# A nanobody against a Pseudomonas PAAR domain-containing protein

The target is a PAAR domain-containing protein from Pseudomonas: MSISNDHSAVSFSNELTPEVLATLSPSVTSVTAIYRLATQGSRTRDGGVIRQATSPMTITLSGGQAVGVAQTGDWVEYPDGSQAQIITGAGEHSRLGEHSVALVGSVLSNGDEIIDTLQDCALIAQQAGKSMADDFLAVVG

The starting nanobody, numbered sequentially rather than by an antibody scheme: QVQLQESGGGLVQAGGSLRLSCAASGSVSGDDAMGWYRQAPGKQREFVAISGYNLIALAGSVKGRFTISRDNAKNTVYLQMNSLEPEDTAVYYCNVFSGAGQYWGQGTQVTVSA

A model of the two together, with the target as the first chain:
């Protein structure tokens, strides 16, 4: 989380810190990585933004604004007007809508990658000794 | 095809605790995420907690006070609510994400008096 980064809204990355670990249930052990759910307003490495997130799940931010959780097939828009689609997610068995849930770390059709999200309440934890889905962050199809 | 039955709501003084339960029947898989949203008078329905598949999801306003758990053998999700505040007063709706959408219970009222 970085609240000192200009006038930007607060955003969250997949950085695994002691503070993040302290927020998890004690039963969630041996965490080696986290992947937060991407939302409307998530940014990408190359300057794109998710303008419309189409899954049925919404999350209410601390300021009261509701944002949608993104899924594969959702579009990222760039300042030059170009677009790319989200093509990887949590997997076809980790759906909250018609398609795989998009994550911080999801890849786009142009090779870009989602790097943050507006919410800090929903994530997938990778734990040592537990397999992720075979299609986790892989192009389906 | 999915029916949801909530229980456990009621009136409680600030600082108290309640445990909500939601039993699902019909075509519900252990892979289907289940959770809780709430709606206070005059406000939009807001996310509280979701449990399912490796997902950990709990709204910031309730972290440290609420715990979600699930019993897949009973297709039942629980919301343990501790240290309740008047701001937690709302109708709490159980939901399940199945197929392309969501199924909702009828809701259970939680009222927290000062």
């Amino acid at each position: 989380m970085s609240i000192s980064n200009d006038h930007s809204a607060v955003s969250f990355s997949n950085e695994l810190t002691p503070e993040v670990l302290a927020t998890l249930s004690p039963s969630v052990t041996s965490v080696t990585a986290i992947y937060r759910l991407a939302t409307q307003g998530s940014r990408t490495r190359d300057g794109g933004v998710i303008r419309q997130a189409t899954s049925p799940m919404t999350i209410t931010l601390s300021g009261g604004q509701a944002v949608g959780v993104a899924q594969t097939g959702d579009w990222v828009e760039y300042p030059d007007g170009s677009q790319a689609q989200i093509i990887t997610g949590a997997g076809e068995h980790s759906r909250l809508g018609e398609h795989s849930v998009a994550l911080v770390g999801s890849v786009l059709s142009n090779g870009d990658e989602i790097i943050d999200t507006l919410q800090d309440c929903a994530l997938i934890a990778q734990q040592a000794g537990k397999s992720m889905a075979d299609d986790f962050l892989a192009v389906v199809g | 095809q999915v029916q949801l039955q909530e229980s456990g709501g009621g009136l409680v003084q600030a600082g108290g605790s309640l445990r909500l339960s939601c039993a699902a029947s019909g075509s519900v898989s252990g892979d289907d995420a289940m959770g809780w949203y709430r709606q206070a008078p005059g406000k939009q329905r807001e996310f509280v907690a979701i449990s399912g598949y490796n997902l950990i999801a709990l709204a910031g306003s309730v972290k440290g006070r609420f715990t979600i758990s699930r019993d897949n053998a009973k297709n039942t999700v629980y919301l343990q609510m501790n240290s309740l505040e008047p701001e937690d007063t709302a109708v709490y709706y159980c939901n399940v994400f199945s197929g392309a959408g969501q199924y909702w219970g009828q809701g259970t009222q939680v009222t927290v008096s000062a």

No experiment stands behind the structures or binding outcomes described here; all are computed predictions.

## CDR3 and CDR2 position 55

The first mutant changes F to L at position 97, in the binder's CDR3, where the ring rests on the target's P56, M57 and L96. Its predicted engagement with the target fades. Leucine keeps P56 and L96 but misses M57, and binder A100 leaves target E98. Thinner hydrophobic cover may cost more here than a new backbone hydrogen bond, from binder N54 to target A125, returns. The starting design remains the template, the best design so far.

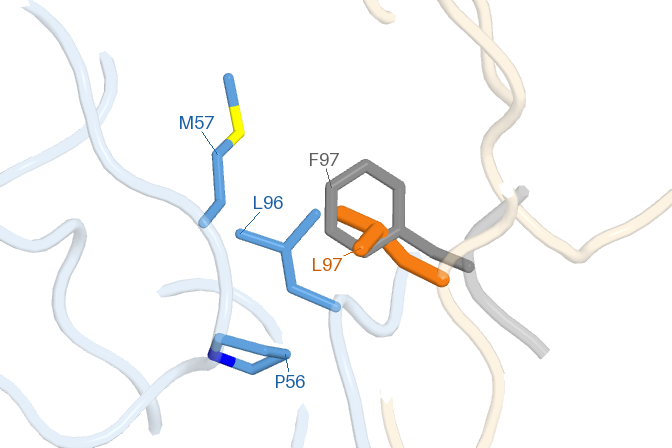
F to L at position 97 beside target P56, M57 and L96, with the old side chain gray, the new one orange and target residues blue. Throughout, dashed lines are the polar contacts of just the one model drawn; the discussion ignores those that don't recur across predictions.

Next comes L to G at position 55, a CDR2 residue lying against target L37. What this change does is sharply reduce predicted binding. The nanobody adopts a different pose, with the glycine only grazing target C121. Removing the side chain probably takes away a hydrophobic anchor and loosens the loop.

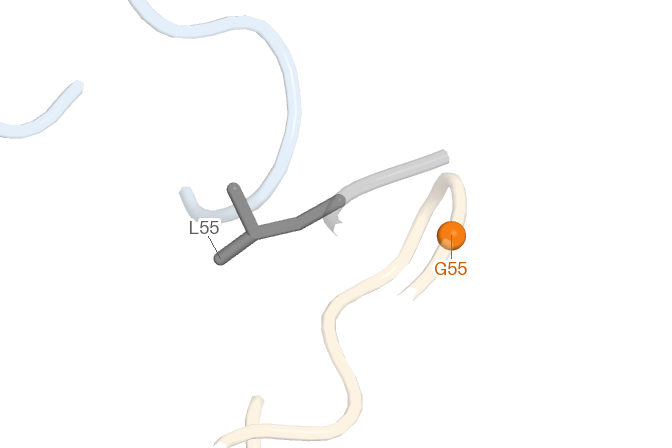
L to G at position 55, with the old binder laid onto the new pose and no target residue near enough to draw.

Back in CDR3, the change is G to R at position 99, where glycine only brushes target G97. This mutant is predicted to perform better than the template. Arginine forms a salt bridge with target E92, hydrogen-bonds to the backbone of E98 and lies against R95, despite their like charges. Binder D32 also pairs with that R95, while binder A100 leaves E98. Reaching this charged loop plausibly helps in this setting, and the mutant becomes the template.

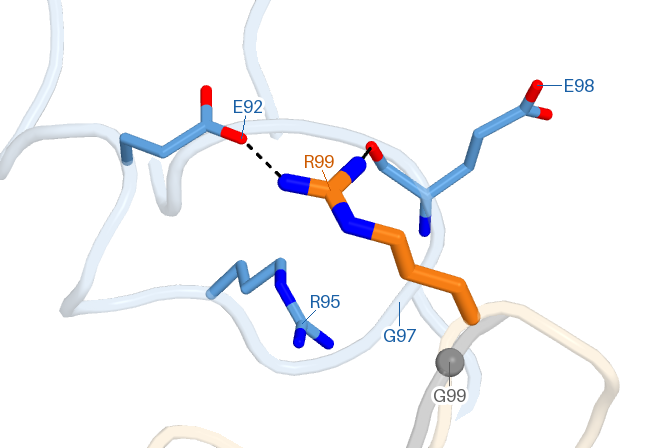
G to R at position 99, with target E92, R95, G97 and E98.

The change of L to G at position 55 is repeated on this template, again removing the leucine that meets target L37. Predicted engagement falls steeply. No reliable pose emerges, which supports the idea that this side chain helps seat the nanobody.

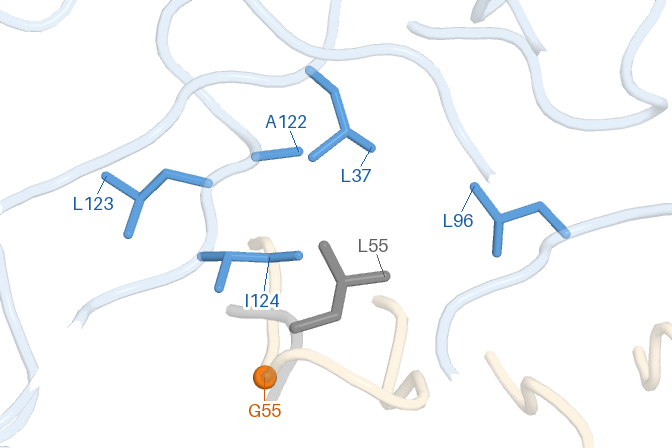
L to G at position 55, laid onto the earlier design's pose, with target L37, L96, A122, L123 and I124.

## CDR2 side chains

Now consider Y to H at position 53. The tyrosine leans on target H93, and its backbone hydrogen-bonds to target S94. The change leaves predicted binding about as it was. Histidine makes only glancing contact with either residue, so those interactions seem to contribute little. The template keeps tyrosine.

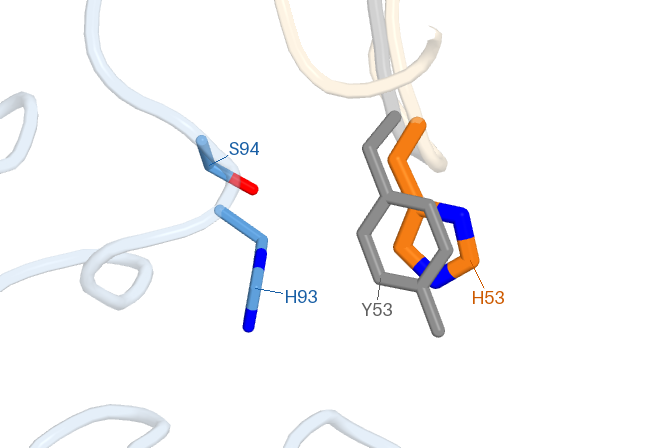
Y to H at position 53, with target H93 and S94.

The next mutant has L to Y at position 55, putting an aromatic ring in place of the leucine against target L37. It is predicted to perform worse than the template. Tyrosine still meets L37, and binder N54 and A57 gain contacts. However, binder I56 loses target V28 and its backbone hydrogen bond to L123, and binder Y53 loses its bond to target S94. The larger ring probably displaces its neighbours, and leucine stays.

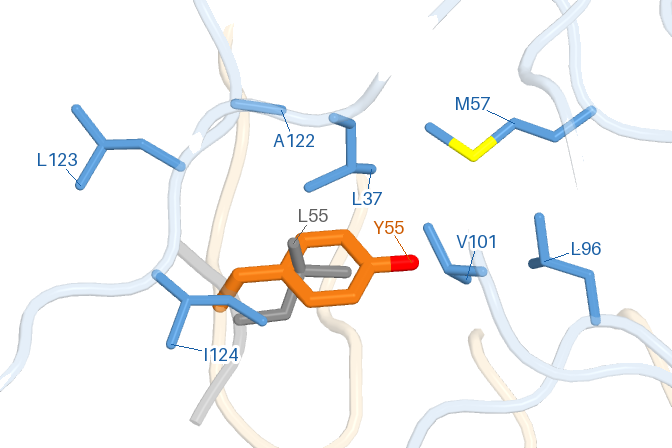
L to Y at position 55, among target residues including L37, M57, L96 and I124.

One residue earlier, the change is N to Y at position 54, where asparagine skims the target strand at L123, I124 and A125. Predicted engagement remains roughly steady. The ring settles on target I124, M132 and F136, and tyrosine hydrogen-bonds to the backbone of A133. Other contacts shift too: binder L55 gains target A122 and L123, while binder I56 stops packing against L123 and binder Y53 loses its bond to target S94. Gains and losses may cancel, and the change is not kept.

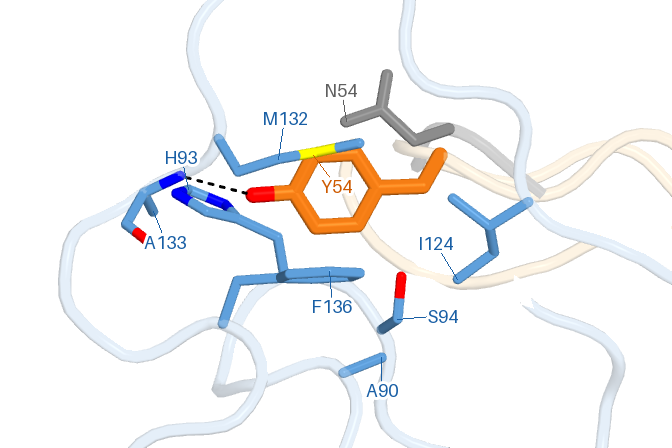
N to Y at position 54, with target residues including I124, M132, A133 and F136.

Then comes I to V at position 56. Isoleucine sits against target V28 and L123 and shares a backbone hydrogen bond with L123. Trimming it leaves predicted binding essentially unchanged. Valine hardly reaches L123, and binder L58 loses its backbone bond to target C121. New framework contacts, from binder E46 to target T60 and binder K63 to target C121, may compensate. The template retains isoleucine.

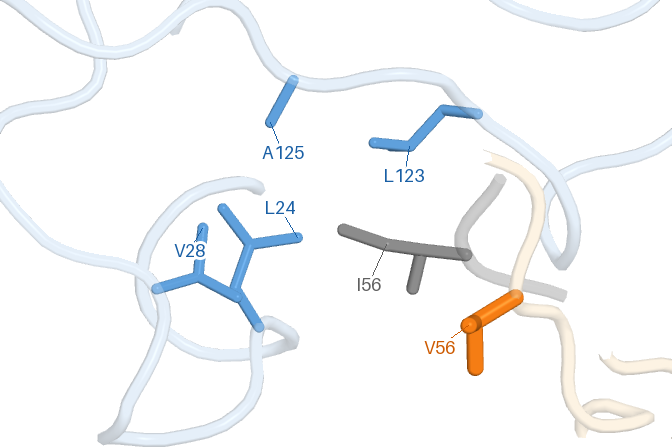
I to V at position 56, with target L24, V28, L123 and A125.

## CDR2 and the neighbouring loops

This mutant combines D to I at position 31 with L to W at position 55. The CDR1 aspartate touches and hydrogen-bonds to target H93, while the leucine meets target L37. The pair is predicted to perform far worse than the template. Isoleucine finds no stable partner. Tryptophan spreads across target L37, M57, L96, A122 and I124, but binder Y53 and I56 lose the same contacts as with tyrosine at 55. Crowding, the lost bond to H93 or both could be responsible, and neither change is kept.

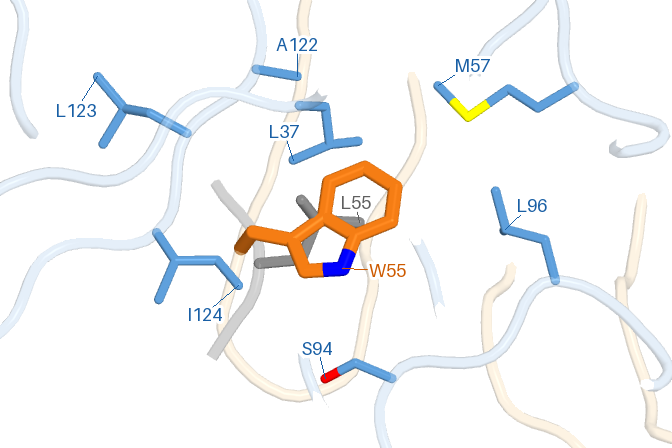
L to W at position 55, with target residues including L37, M57, L96, A122 and I124.

Another mutant joins N to S at position 54 with F to P at position 97. The asparagine lightly touches target L123 through A125, and the phenylalanine covers target P56, M57 and L96. Predicted engagement drops sharply. Serine stays as loosely placed as asparagine, and proline only grazes L96. Binder D32 and R99 lose contacts with target R95, and binder F47 leaves target I59. Proline may uncover the hydrophobic patch and reshape CDR3, although its effect cannot be separated from serine's. Both changes are dropped.

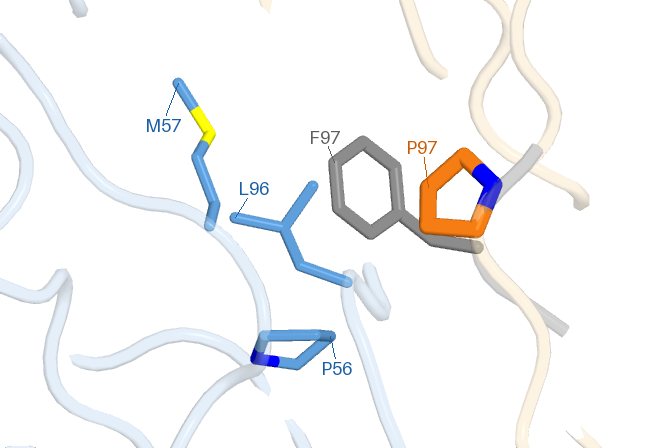
F to P at position 97, with target P56, M57 and L96.

A single change follows, L to V at position 55, shortening the side chain that rests on target L37. What it does is reduce predicted binding. Valine keeps L37 and adds target I124, so the contacts alone do not explain the decline. Leucine's length and branching may simply fit best, and it stays.

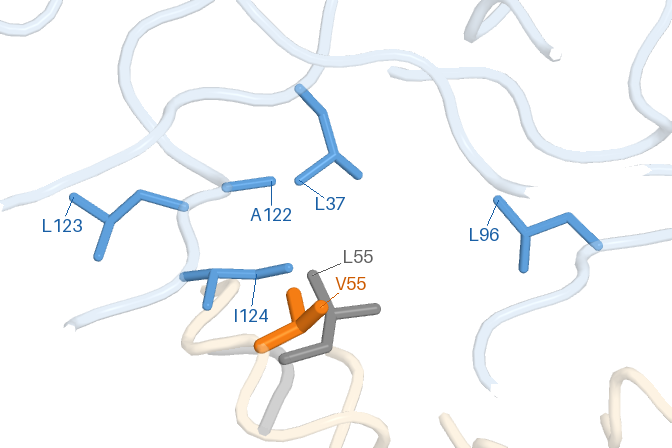
L to V at position 55, with target L37, L96, A122, L123 and I124.

Next, N to L at position 54 accompanies F to L at position 97. Again the asparagine skims target L123 through A125, and the ring lies on target P56, M57 and L96. This mutant is predicted to outperform the template. Binder L54 makes a backbone hydrogen bond with target A125 and nestles against K130 and M132. Binder L97 keeps all of the ring's partners, and binder Y53 bonds to the backbone of target S131.

Leucine at 97 fared worse alone, which makes position 54 a tempting explanation. That mutant had a different template, however, and leucine at 54 is never tested alone, so the credit belongs to the pair. Both changes enter the template.

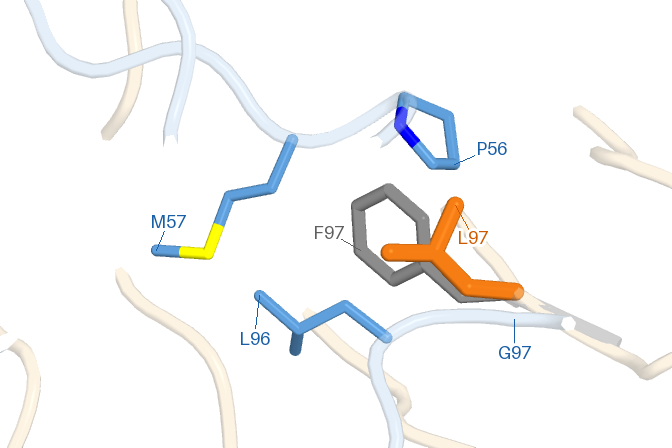
F to L at position 97, with target P56, M57, L96 and G97.

## Around the target's 92–98 loop and 122–125 strand

In CDR1, the change is A to Y at position 33, where alanine scarcely reaches target R95 and L96. Predicted engagement intensifies. Tyrosine lies against target M57, S94 and L96 and hydrogen-bonds to the backbone of S94. Binder R99 gains a salt bridge with target E98, while binder D32 loses its bridge to target R95 and binder F47 leaves target M57. A ring with a polar tip seems to suit this underfilled space, which offers both hydrophobic surface and an available backbone. This mutant becomes the template.

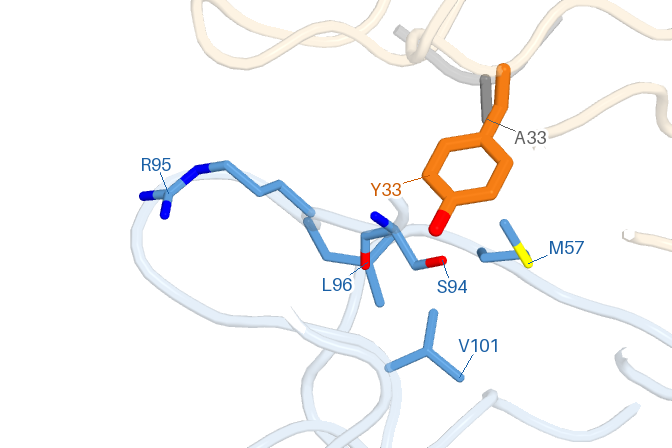
A to Y at position 33, with target M57, S94, R95, L96 and V101.

In CDR2, the change is A to L at position 57, where the small alanine sits against target A122. It greatly reduces predicted binding. Leucine instead meets target V28 and forms a backbone hydrogen bond with L123. Binder L54 loses its hold on target A125 and K130, and binder Y53 loses its bond to target S131. The larger side chain probably cannot fit beside A122 and shifts the loop along the strand. Alanine stays.

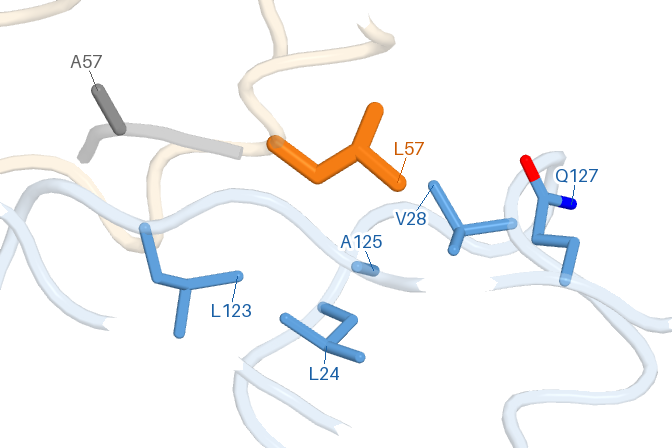
A to L at position 57, with the old binder laid onto the new pose, beside target L24, V28, L123, A125 and Q127.

In CDR3, the change is R to Q at position 99. Arginine now pairs with target E98 and sits near the like-charged R95. The mutant is predicted to perform on par with the template. Glutamine only brushes target R95 and G97. Losing the attraction may be offset by relieving the repulsion, so the charge appears dispensable by this stage. The template keeps arginine.

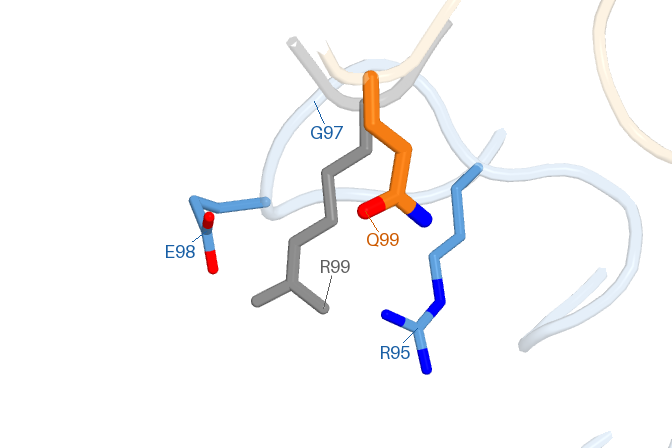
R to Q at position 99, with target R95, G97 and E98.

## What the target asks of a binder

The best design carries Y33, L54, L97 and R99. It is predicted to bind far better than the starting nanobody, with a confidently modelled interface: QVQLQESGGGLVQAGGSLRLSCAASGSVSGDDYMGWYRQAPGKQREFVAISGYLLIALAGSVKGRFTISRDNAKNTVYLQMNSLEPEDTAVYYCNVLSRAGQYWGQGTQVTVSA

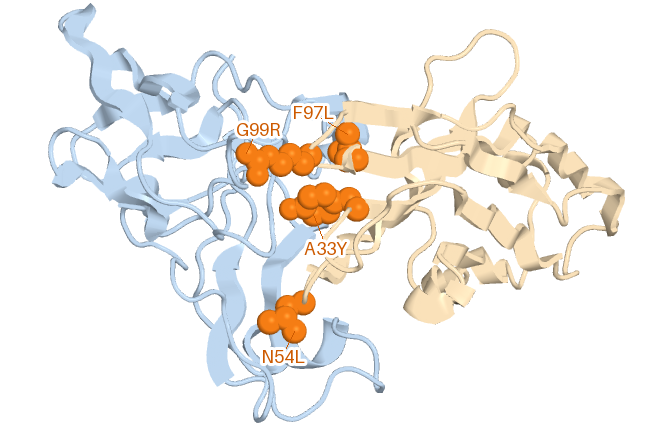
The final complex, with the target pale blue, the binder pale orange and the side chains that differ from the start as orange spheres.

The predictions favor a CDR2 that follows the target's backbone, with binder L54, I56 and L58 hydrogen-bonding to target A125, L123 and C121. Binder position 55 prefers leucine against target L37 over every replacement tried, and position 57 prefers a small alanine against target A122. Histidine at 53 and valine at 56 are tolerated.

They also favor hydrophobic cover around target P56, M57 and L96, supplied by tyrosine at binder position 33 and a nonpolar side chain at 97. Leucine serves at 97 when paired with leucine at 54, which reaches target K130 and M132. Binder framework residues Y37, F47 and K63 add contacts but are never varied. Near the target's charged loop, the models favor a long polar side chain at binder position 99, either arginine or glutamine.

The changes to avoid, on these predictions, are glycine, valine or an aromatic ring at binder position 55, and added bulk at 57. Isoleucine at 31 and proline at 97 are suspect, though each appears only alongside another change.